# A nanobody CDR3 against Transcription factor AP-2-alpha-like

The target is Transcription factor AP-2-alpha-like from Cypriniformes, possibly one domain of it, and residues are numbered sequentially along each chain.

Target sequence: MTFPKLPVRGFLVESVLKVSDFHQAKRYLVTSEELQRRCSPPESYSANTVVAYLRKAKGQKRKIAERLAELDVMPSTRTKLTSQCSKLCEDECSDLADDIMYLAAKTIPQKRVAQALPEEGNVHAALARTEDCMKTLKAVENALEAHWETFNLATHGLGPAVIKGTISLIDSCLKEKMKALKTKNTDV

Starting nanobody, the first reference: QVQLQESGGGLVQAGGSLRLSCAASGSISSDNIMGWYRQAPGKQRELVAAIDSGGSADYANSVKGRFTISRDNAANTVYLQMNSLKPEDTAVYYCNVLDEEDDDFYVEYWGQGTQVTVSS

The two are predicted to dock like this:
Amino acid sequence: MTFPKLPVRGFLVESVLKVSDFHQAKRYLVTSEELQRRCSPPESYSANTVVAYLRKAKGQKRKIAERLAELDVMPSTRTKLTSQCSKLCEDECSDLADDIMYLAAKTIPQKRVAQALPEEGNVHAALARTEDCMKTLKAVENALEAHWETFNLATHGLGPAVIKGTISLIDSCLKEKMKALKTKNTDV
Amino acid sequence: QVQLQESGGGLVQAGGSLRLSCAASGSISSDNIMGWYRQAPGKQRELVAAIDSGGSADYANSVKGRFTISRDNAANTVYLQMNSLKPEDTAVYYCNVLDEEDDDFYVEYWGQGTQVTVSS
């Protein structure tokens, strides 16, 4: 959409989520903006936690601290929150979420899932209920997005991405049900 | 300071092919990563492919097997060969370079983008 006027700076890190093949591990740019998020609530990373986040040796702490100062990134005195998400940068989390959705699309038979859904009433009523369900699902997604900023920050983007992917999968199954219902209506 | 110039975008029918090029000018280190991102209307910008100076490439799952990234190190130019194009590939494609400034510390540069439109 809008590009920054100044070059973005950051640290290049190698992925800890390796796909076994013949190539080097994927690399990611951990930007100054990402580090500012890590050093702010809810996580409030300390300098030691930033060094670990960047997958650097403890002996590199002073060099990293100098770089952080140049980037106007101020670590906290004591880290307030960590989790397994602390092991992953934001772009790793994004790639992991994408892979989950790729595998879901490849391995979940959406038409069979739609066929297993219960049928009640006439076709017209079933179409209306299914459409209302899809509208409600979207409304729930929008409401969640309005309230998940802390969750997003704490999960490095992984939590919201997985929830959005799950909702998208459910929506696709409901669309397959709509197609099946419309076919029955045409046959009648 | 690095400047990026994309070319090769346009209109193509589904199933067709396009080749994008991006030349980097200015002072660039020998250790850099060149890549392509795309952004469709109303969507977030996403990585399409990246390639380092040694030729190691990585691809988004949505384009694997259809797109090929390559580079000419002497010309500081990256290419994206796009085959079997789908309407879903319609987007503005942006060139991206990560240039090493210091040990593990990089500067990211962006091109202005080139439109790719795939009609059905």

Every structure and every ranking here is computed by structure prediction; none has been measured.

## The centre of CDR3

The first mutant has glutamate in place of Phe105, in the middle of the binder's CDR3. It comes out far behind the reference in the prediction. Phe105 lies against the target's Arg9, Gly10 and Phe11 on a strand and Arg67 and Leu71 on a helix. With Glu105 the model no longer settles on a trustworthy arrangement at this position. A likely reason is that a charged side chain cannot replace an aromatic ring beside Phe11 and Leu71, even with arginines nearby. The reference is unchanged.

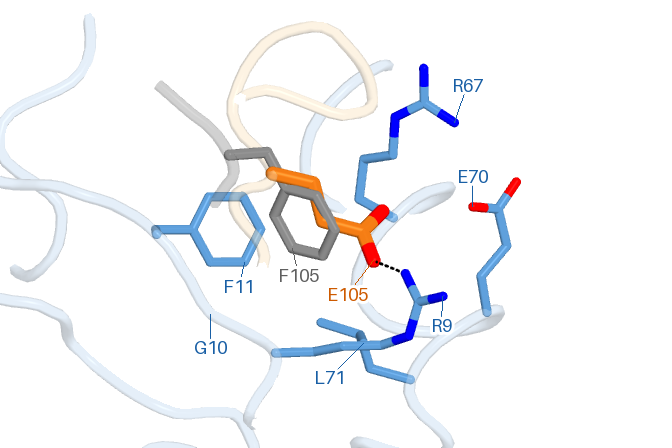
Glutamate in place of the binder's Phe105, with the old side chain in gray, the new one in orange and target residues Arg9, Gly10, Phe11, Arg67, Glu70 and Leu71 in blue. Only one of the repeated predictions is pictured each time, with dashes for its possible hydrogen bonds; a bond that most other predictions lack is treated as absent in the text.

## The C-terminal side of CDR3

The next mutation is glutamine in place of Glu108, near the end of CDR3. The mutant comes out level with the reference. Glu108 pairs backbone to backbone with the target's Val8 and touches Val8 and Leu29, and Gln108 does all of this too. The swap removes a negative charge but keeps a similar size, which probably explains why the contacts hold. The reference stays as it was.

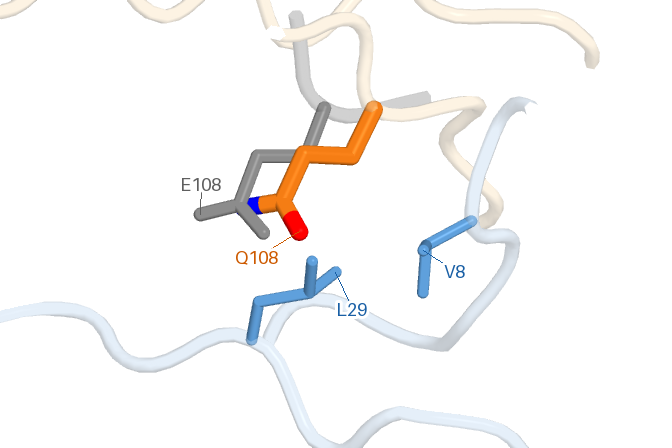
Glutamine in place of the binder's Glu108, beside target residues Val8 and Leu29.

One position earlier, threonine in place of Val107 gives a mutant that comes out ahead in the prediction and becomes the new reference. Val107 rests against the target's Pro7 and Arg9; Thr107 keeps Arg9 but loses Pro7. Elsewhere, the binder's Asp103 gains contact with Lys63, while Asp52 in CDR2 loses its salt bridge with Arg27. Threonine is about the size of valine but more polar, which may suit a place beside an arginine. The contact changes are mixed and do not settle the matter.

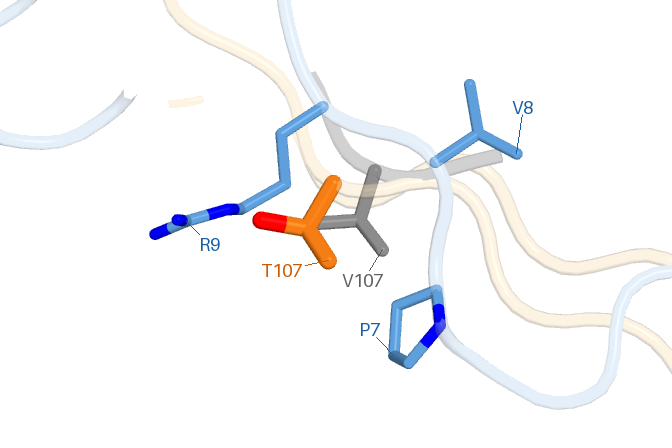
Threonine in place of the binder's Val107, near target residues Pro7, Val8 and Arg9.

## CDR3 between the target's strand and helix

Methionine in place of Tyr106 is tested on the Thr107 reference, and this mutant comes out behind. Tyr106 lies along the target's Arg9, Gly10, Phe11, Leu12 and Leu29 and pairs through its backbone with Gly10. Met106 keeps the backbone pairing and the two leucines but gives up side-chain contact with Arg9, Gly10 and Phe11. The loss of a broad aromatic ring plausibly accounts for the deficit. The reference is retained.

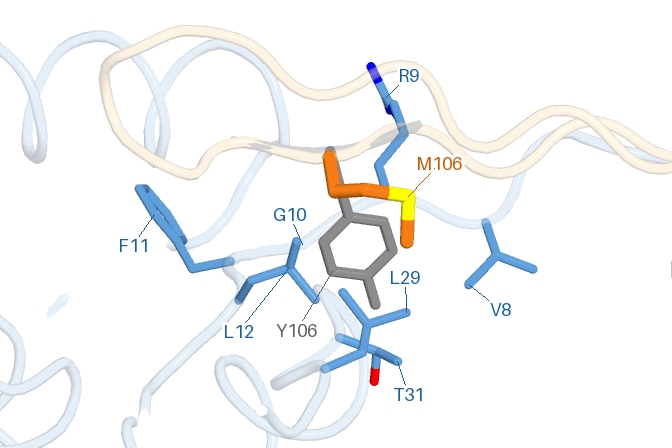
Methionine in place of the binder's Tyr106, with target residues Val8, Arg9, Gly10, Phe11, Leu12, Leu29 and Thr31.

A double mutant combines tyrosine in place of Asp103 with glutamate in place of Tyr106. In the prediction it falls far behind, and the reference stands. Asp103 forms a salt bridge with the target's Arg67 and touches Lys63, while Tyr106 covers the strand as described above. Neither new side chain has a dependable placement. Together the mutations remove a negative charge facing basic residues and put one where an aromatic ring met largely nonpolar neighbours, so both may contribute; their shares cannot be separated.

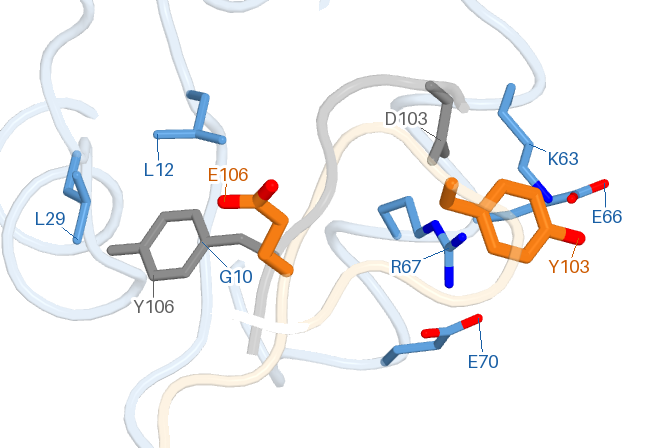
Tyrosine in place of Asp103 and glutamate in place of Tyr106, laid onto the reference complex, with target residues Gly10, Leu12, Leu29, Lys63, Glu66, Arg67 and Glu70.

Glutamine in place of Glu108 is now tried in the Thr107 background. Here the mutant comes out ahead, and it becomes the reference. The local contacts are again preserved: Gln108 keeps the backbone pairing with Val8 and the contact with it. The only other difference is that the binder's framework Arg45 now touches the target's Phe3. These contacts do not explain why the same swap makes no difference in the starting design yet helps here.

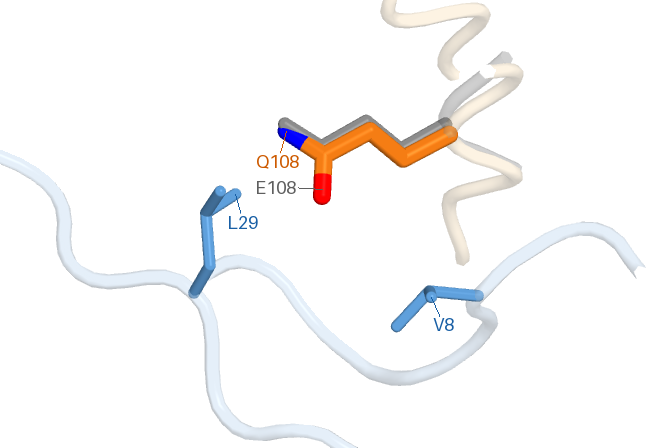
Glutamine in place of the binder's Glu108 in the Thr107 background, with target residues Val8 and Leu29.

Glutamate in place of Asp103 follows, a change of length without a change of charge. This mutant comes out behind, so the reference does not move. Asp103 bridges to the target's Arg67 and touches Lys63, but Glu103 has no lasting contact with the target. The neighbouring Asp102 picks up a bridge with Arg67, and Asp104 loses contact with Leu12. The longer side chain probably fits less well here, even though its charge is right.

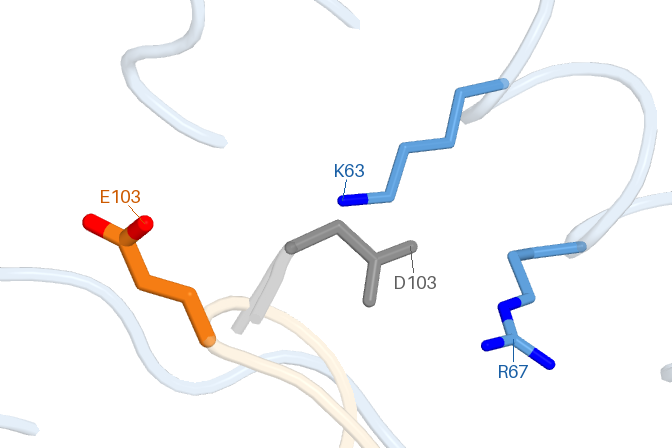
Glutamate in place of the binder's Asp103, near target residues Lys63 and Arg67.

Glutamate in place of Phe105 is also tested in the background carrying Thr107 and Gln108. It comes out far behind in the prediction, and the reference remains. The ring's contacts with the target's Arg9, Phe11, Arg67 and Leu71 give way to an arrangement the model cannot place with confidence. As in the starting design, the likely cause is a charge replacing an aromatic ring.

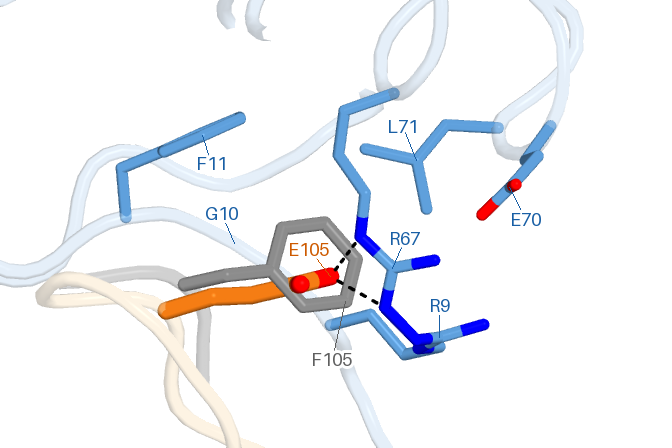
Glutamate in place of the binder's Phe105 in the Thr107 and Gln108 background, with target residues Arg9, Gly10, Phe11, Arg67, Glu70 and Leu71.

## The N-terminal side of CDR3

Valine in place of Glu100 is combined with glutamate in place of Asp103. The pair comes out level with the reference, which is kept. Glu100 touches the target's Leu12 and bridges to Arg27; Val100 keeps only Leu12. Glu103 has just a slight contact with Leu12 and Arg27, while Asp102 takes up salt bridges with Lys63 and Arg67. Since glutamate at 103 alone comes out behind this same reference, valine at 100 may offset that cost, perhaps because a nonpolar side chain suits Leu12.

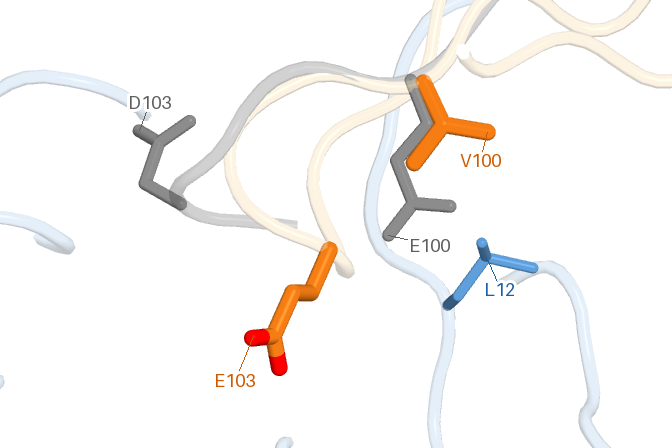
Valine in place of Glu100 and glutamate in place of Asp103, with the reference binder laid onto the mutant complex and target residue Leu12 shown.

At the start of CDR3, methionine in place of Leu98 yields a mutant that comes out behind, leaving the reference in place. Both side chains touch the target's Leu29, and no other contact changes. The contacts therefore do not explain the result, though methionine's greater flexibility may carry a cost.

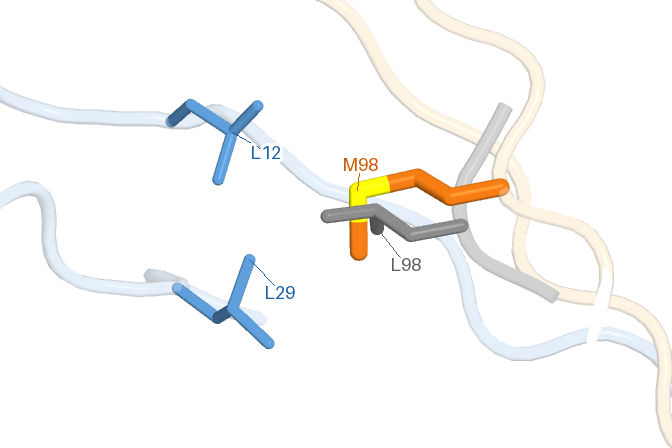
Methionine in place of the binder's Leu98, near target residues Leu12 and Leu29.

The following mutant carries tyrosine in place of Leu98 and isoleucine in place of Phe105. It too comes out behind, and the reference holds. Tyr98 reaches the target's Leu12 as well as Leu29, but Ile105 loses Arg9 and Phe11, keeping Arg67 and Leu71 and adding Glu70. The whole binder shifts, and Glu100 loses both Leu12 and its bridge with Arg27. Losing the aromatic ring at 105 is a plausible cause, but the two mutations are not separated.

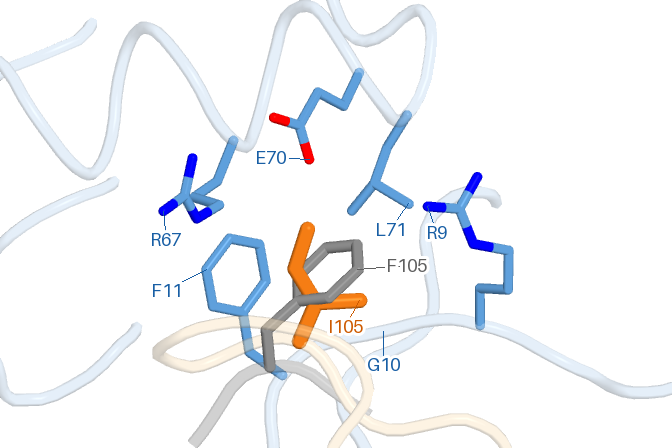
Isoleucine in place of the binder's Phe105, with target residues Arg9, Gly10, Phe11, Arg67, Glu70 and Leu71.

Asparagine in place of Asp58 in CDR2 is paired with arginine in place of Glu100. This mutant comes out ahead in the prediction and becomes the reference. Residue 58 has no lasting contact with the target before or after. Glu100 gives up Leu12 and its salt bridge with Arg27, and Arg100 finds no stable partner. The binder shifts, however, so that Asp52 bridges to Arg27 and Glu101 to Arg9, while Arg45 and Tyr94 leave Phe3. The rearranged salt bridges may compensate for what is lost at 100; neither mutation can be credited alone.

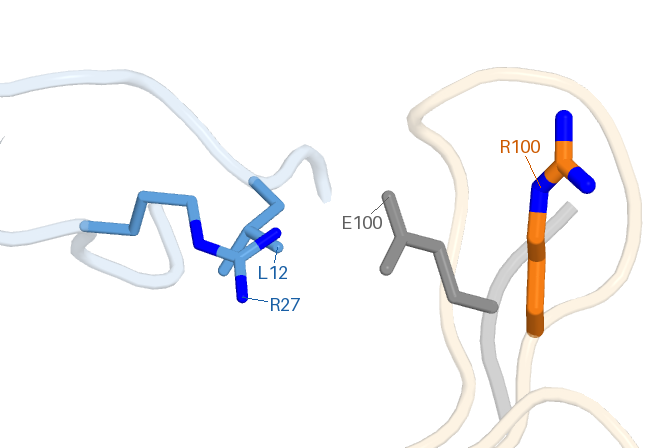
Arginine in place of the binder's Glu100, near target residues Leu12 and Arg27.

## The acidic stretch and the ring beside it

Aspartate in place of Phe105 is tested on this new reference. The mutant comes out far behind, and the reference persists. Asp105 forms a salt bridge with the target's Arg9 and still touches Arg67, but contact with Gly10, Phe11 and Leu71 is gone. Asp52 also loses Arg27, and Glu101 loses Arg67. A small charged side chain apparently cannot make up for the ring, even when it finds an arginine.

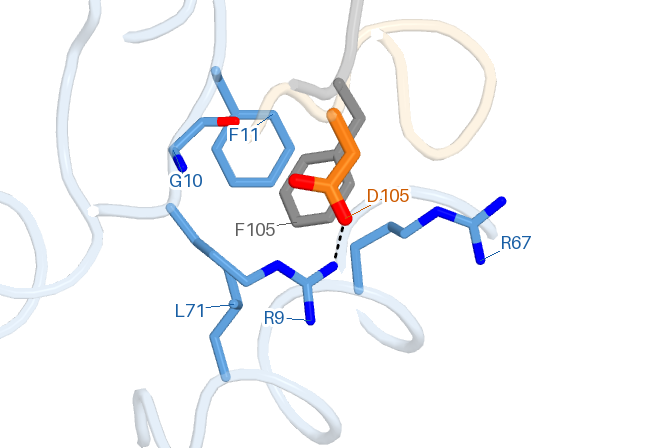
Aspartate in place of the binder's Phe105, with target residues Arg9, Gly10, Phe11, Arg67 and Leu71.

Glycine in place of Ser56 in CDR2 is joined to arginine in place of Glu101. The prediction puts this mutant far behind, so it is not carried forward. Ser56 has only a faint contact with the target's Gln24, and Gly56 has none. Glu101 bridges to Arg9 and Arg67, whereas Arg101 sits near Arg9 with the same charge and bridges to Glu70 instead. Charge reversal at 101 is the likelier cause, though the pair is not tested apart.

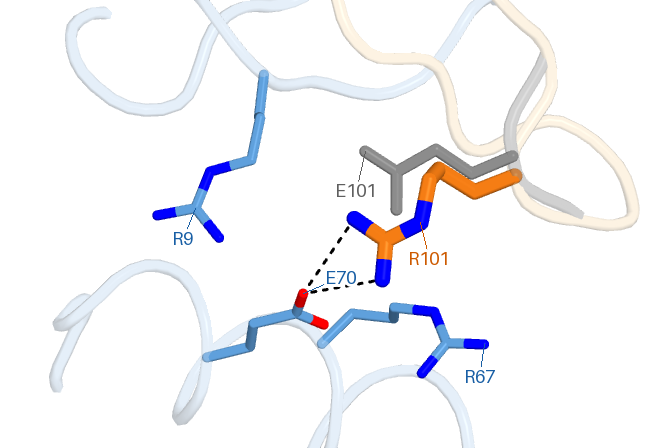
Arginine in place of the binder's Glu101, near target residues Arg9, Arg67 and Glu70.

Lysine in place of Asp103 gives a mutant that comes out behind, and the reference is unaltered. Asp103 bridges to the target's Lys63; Lys103 makes only slight contact with Leu12 and Arg27. The binder shifts, and the bridges from Asp52 to Arg27 and from Glu101 to Arg9 disappear. A positive side chain facing basic residues is probably unfavourable.

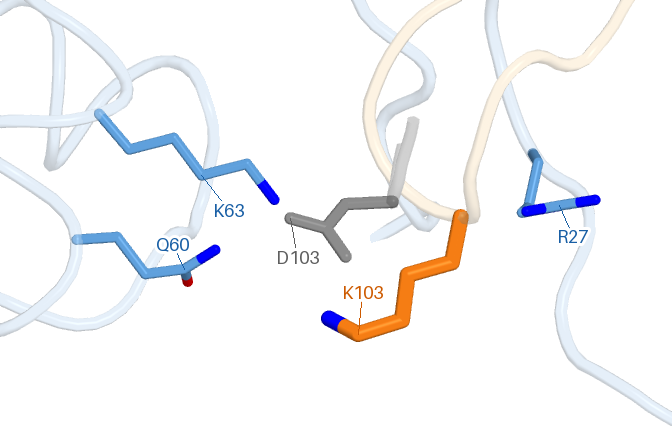
Lysine in place of the binder's Asp103, with target residues Arg27, Gln60 and Lys63.

With glutamate in place of Asp103 in the current background, the mutant comes out level, and the reference stays. Glu103 keeps the salt bridge with the target's Lys63. Ser56 gains a hydrogen bond to Gln24, while Glu101 loses Arg67. The preserved charge pairing fits the unchanged ranking, in contrast to the earlier background, where Glu103 alone has no lasting contact.

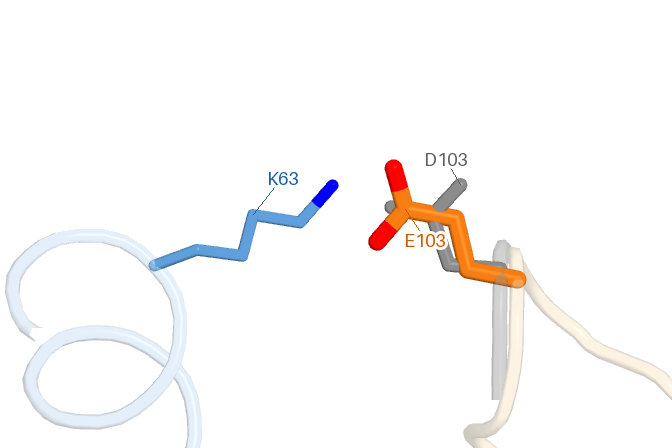
Glutamate in place of the binder's Asp103 in the Asn58 and Arg100 background, near target residue Lys63.

Methionine in place of Ile33 in CDR1 is combined with leucine in place of Phe105. This mutant comes out behind and leaves the reference as it is. Residue 33 makes only marginal contact either way. Leu105 keeps the target's Phe11 and Arg67 but loses Arg9, Gly10 and Leu71, and the bridges from Glu101 to Arg67 and from Asp102 to Lys63 are lost. Leucine is nonpolar but lacks the ring, which may explain the deficit, with the caveat that residue 33 changes too.

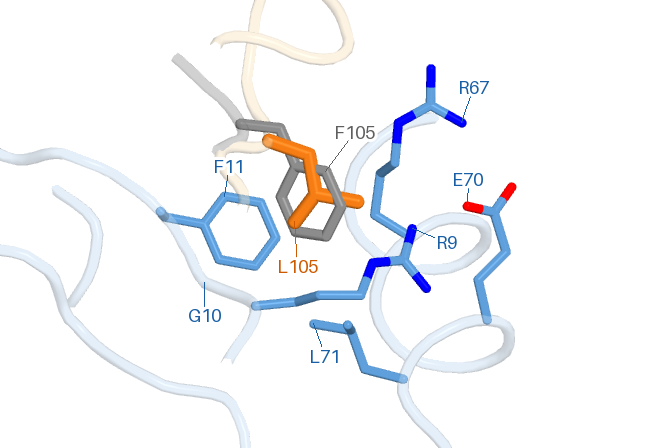
Leucine in place of the binder's Phe105, with target residues Arg9, Gly10, Phe11, Arg67, Glu70 and Leu71.

Glutamate in place of Asp102 is paired with valine in place of Thr107. The mutant comes out level, and the reference is not replaced. Glu102 keeps the salt bridges with the target's Lys63 and Arg67, and Val107 keeps contact with Arg9. Preserved charge at 102 and similar size at 107 are consistent with this result.

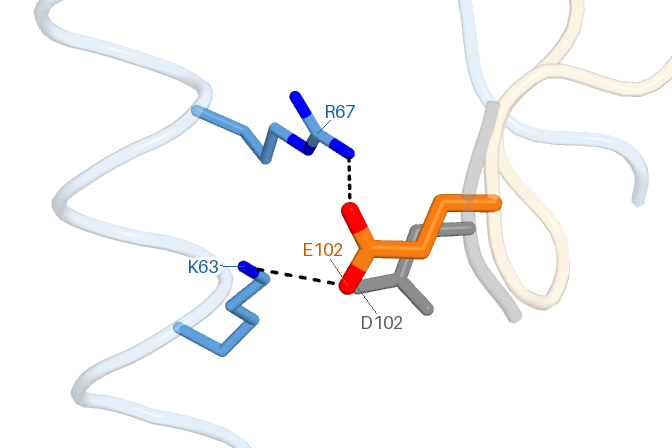
Glutamate in place of the binder's Asp102, near target residues Lys63 and Arg67.

## The final complex

The best design is therefore the reference carrying Asn58, Arg100, Thr107 and Gln108. It comes out far ahead of the starting nanobody in the prediction, and its modelled interface is confident.

Final nanobody: QVQLQESGGGLVQAGGSLRLSCAASGSISSDNIMGWYRQAPGKQRELVAAIDSGGSANYANSVKGRFTISRDNAANTVYLQMNSLKPEDTAVYYCNVLDREDDDFYTQYWGQGTQVTVSS

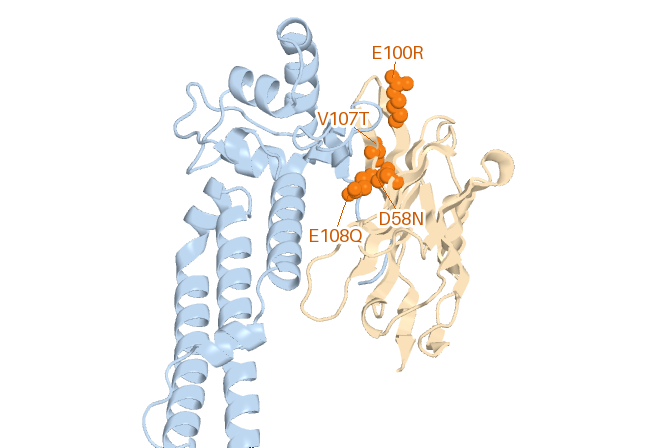
The whole final complex, with the target in pale blue, the binder in pale orange and the side chains that differ from the start as orange spheres.

## What this target wants from a binder

The predictions favor a CDR3 that lies along the target's strand from Val8 to Leu12 and reaches the helix bearing Lys63, Arg67 and Leu71. Position 105 wants a large aromatic side chain: acidic replacements fall far behind, and isoleucine and leucine fall behind, though each of those comes with a second mutation. Tyrosine is favored over methionine at 106, and leucine over methionine at 98.

Positions 101 to 103 want negative charge facing Arg9, Lys63 and Arg67. At 103, lysine falls behind, while glutamate matches aspartate only in some backgrounds. At 102, glutamate appears tolerated; at 101, arginine looks harmful, but both were tested only in pairs. Asp52 and Asp104 also form salt bridges, with Arg27 and Lys56, but neither was varied.

Threonine at 107 and glutamine at 108 are favored, with some doubt: valine at 107 comes out level when paired with glutamate at 102, and glutamine's benefit depends on background. Arginine at 100 is supported only alongside asparagine at 58. The main things to avoid are charge at 105 and positive charge in the acidic stretch.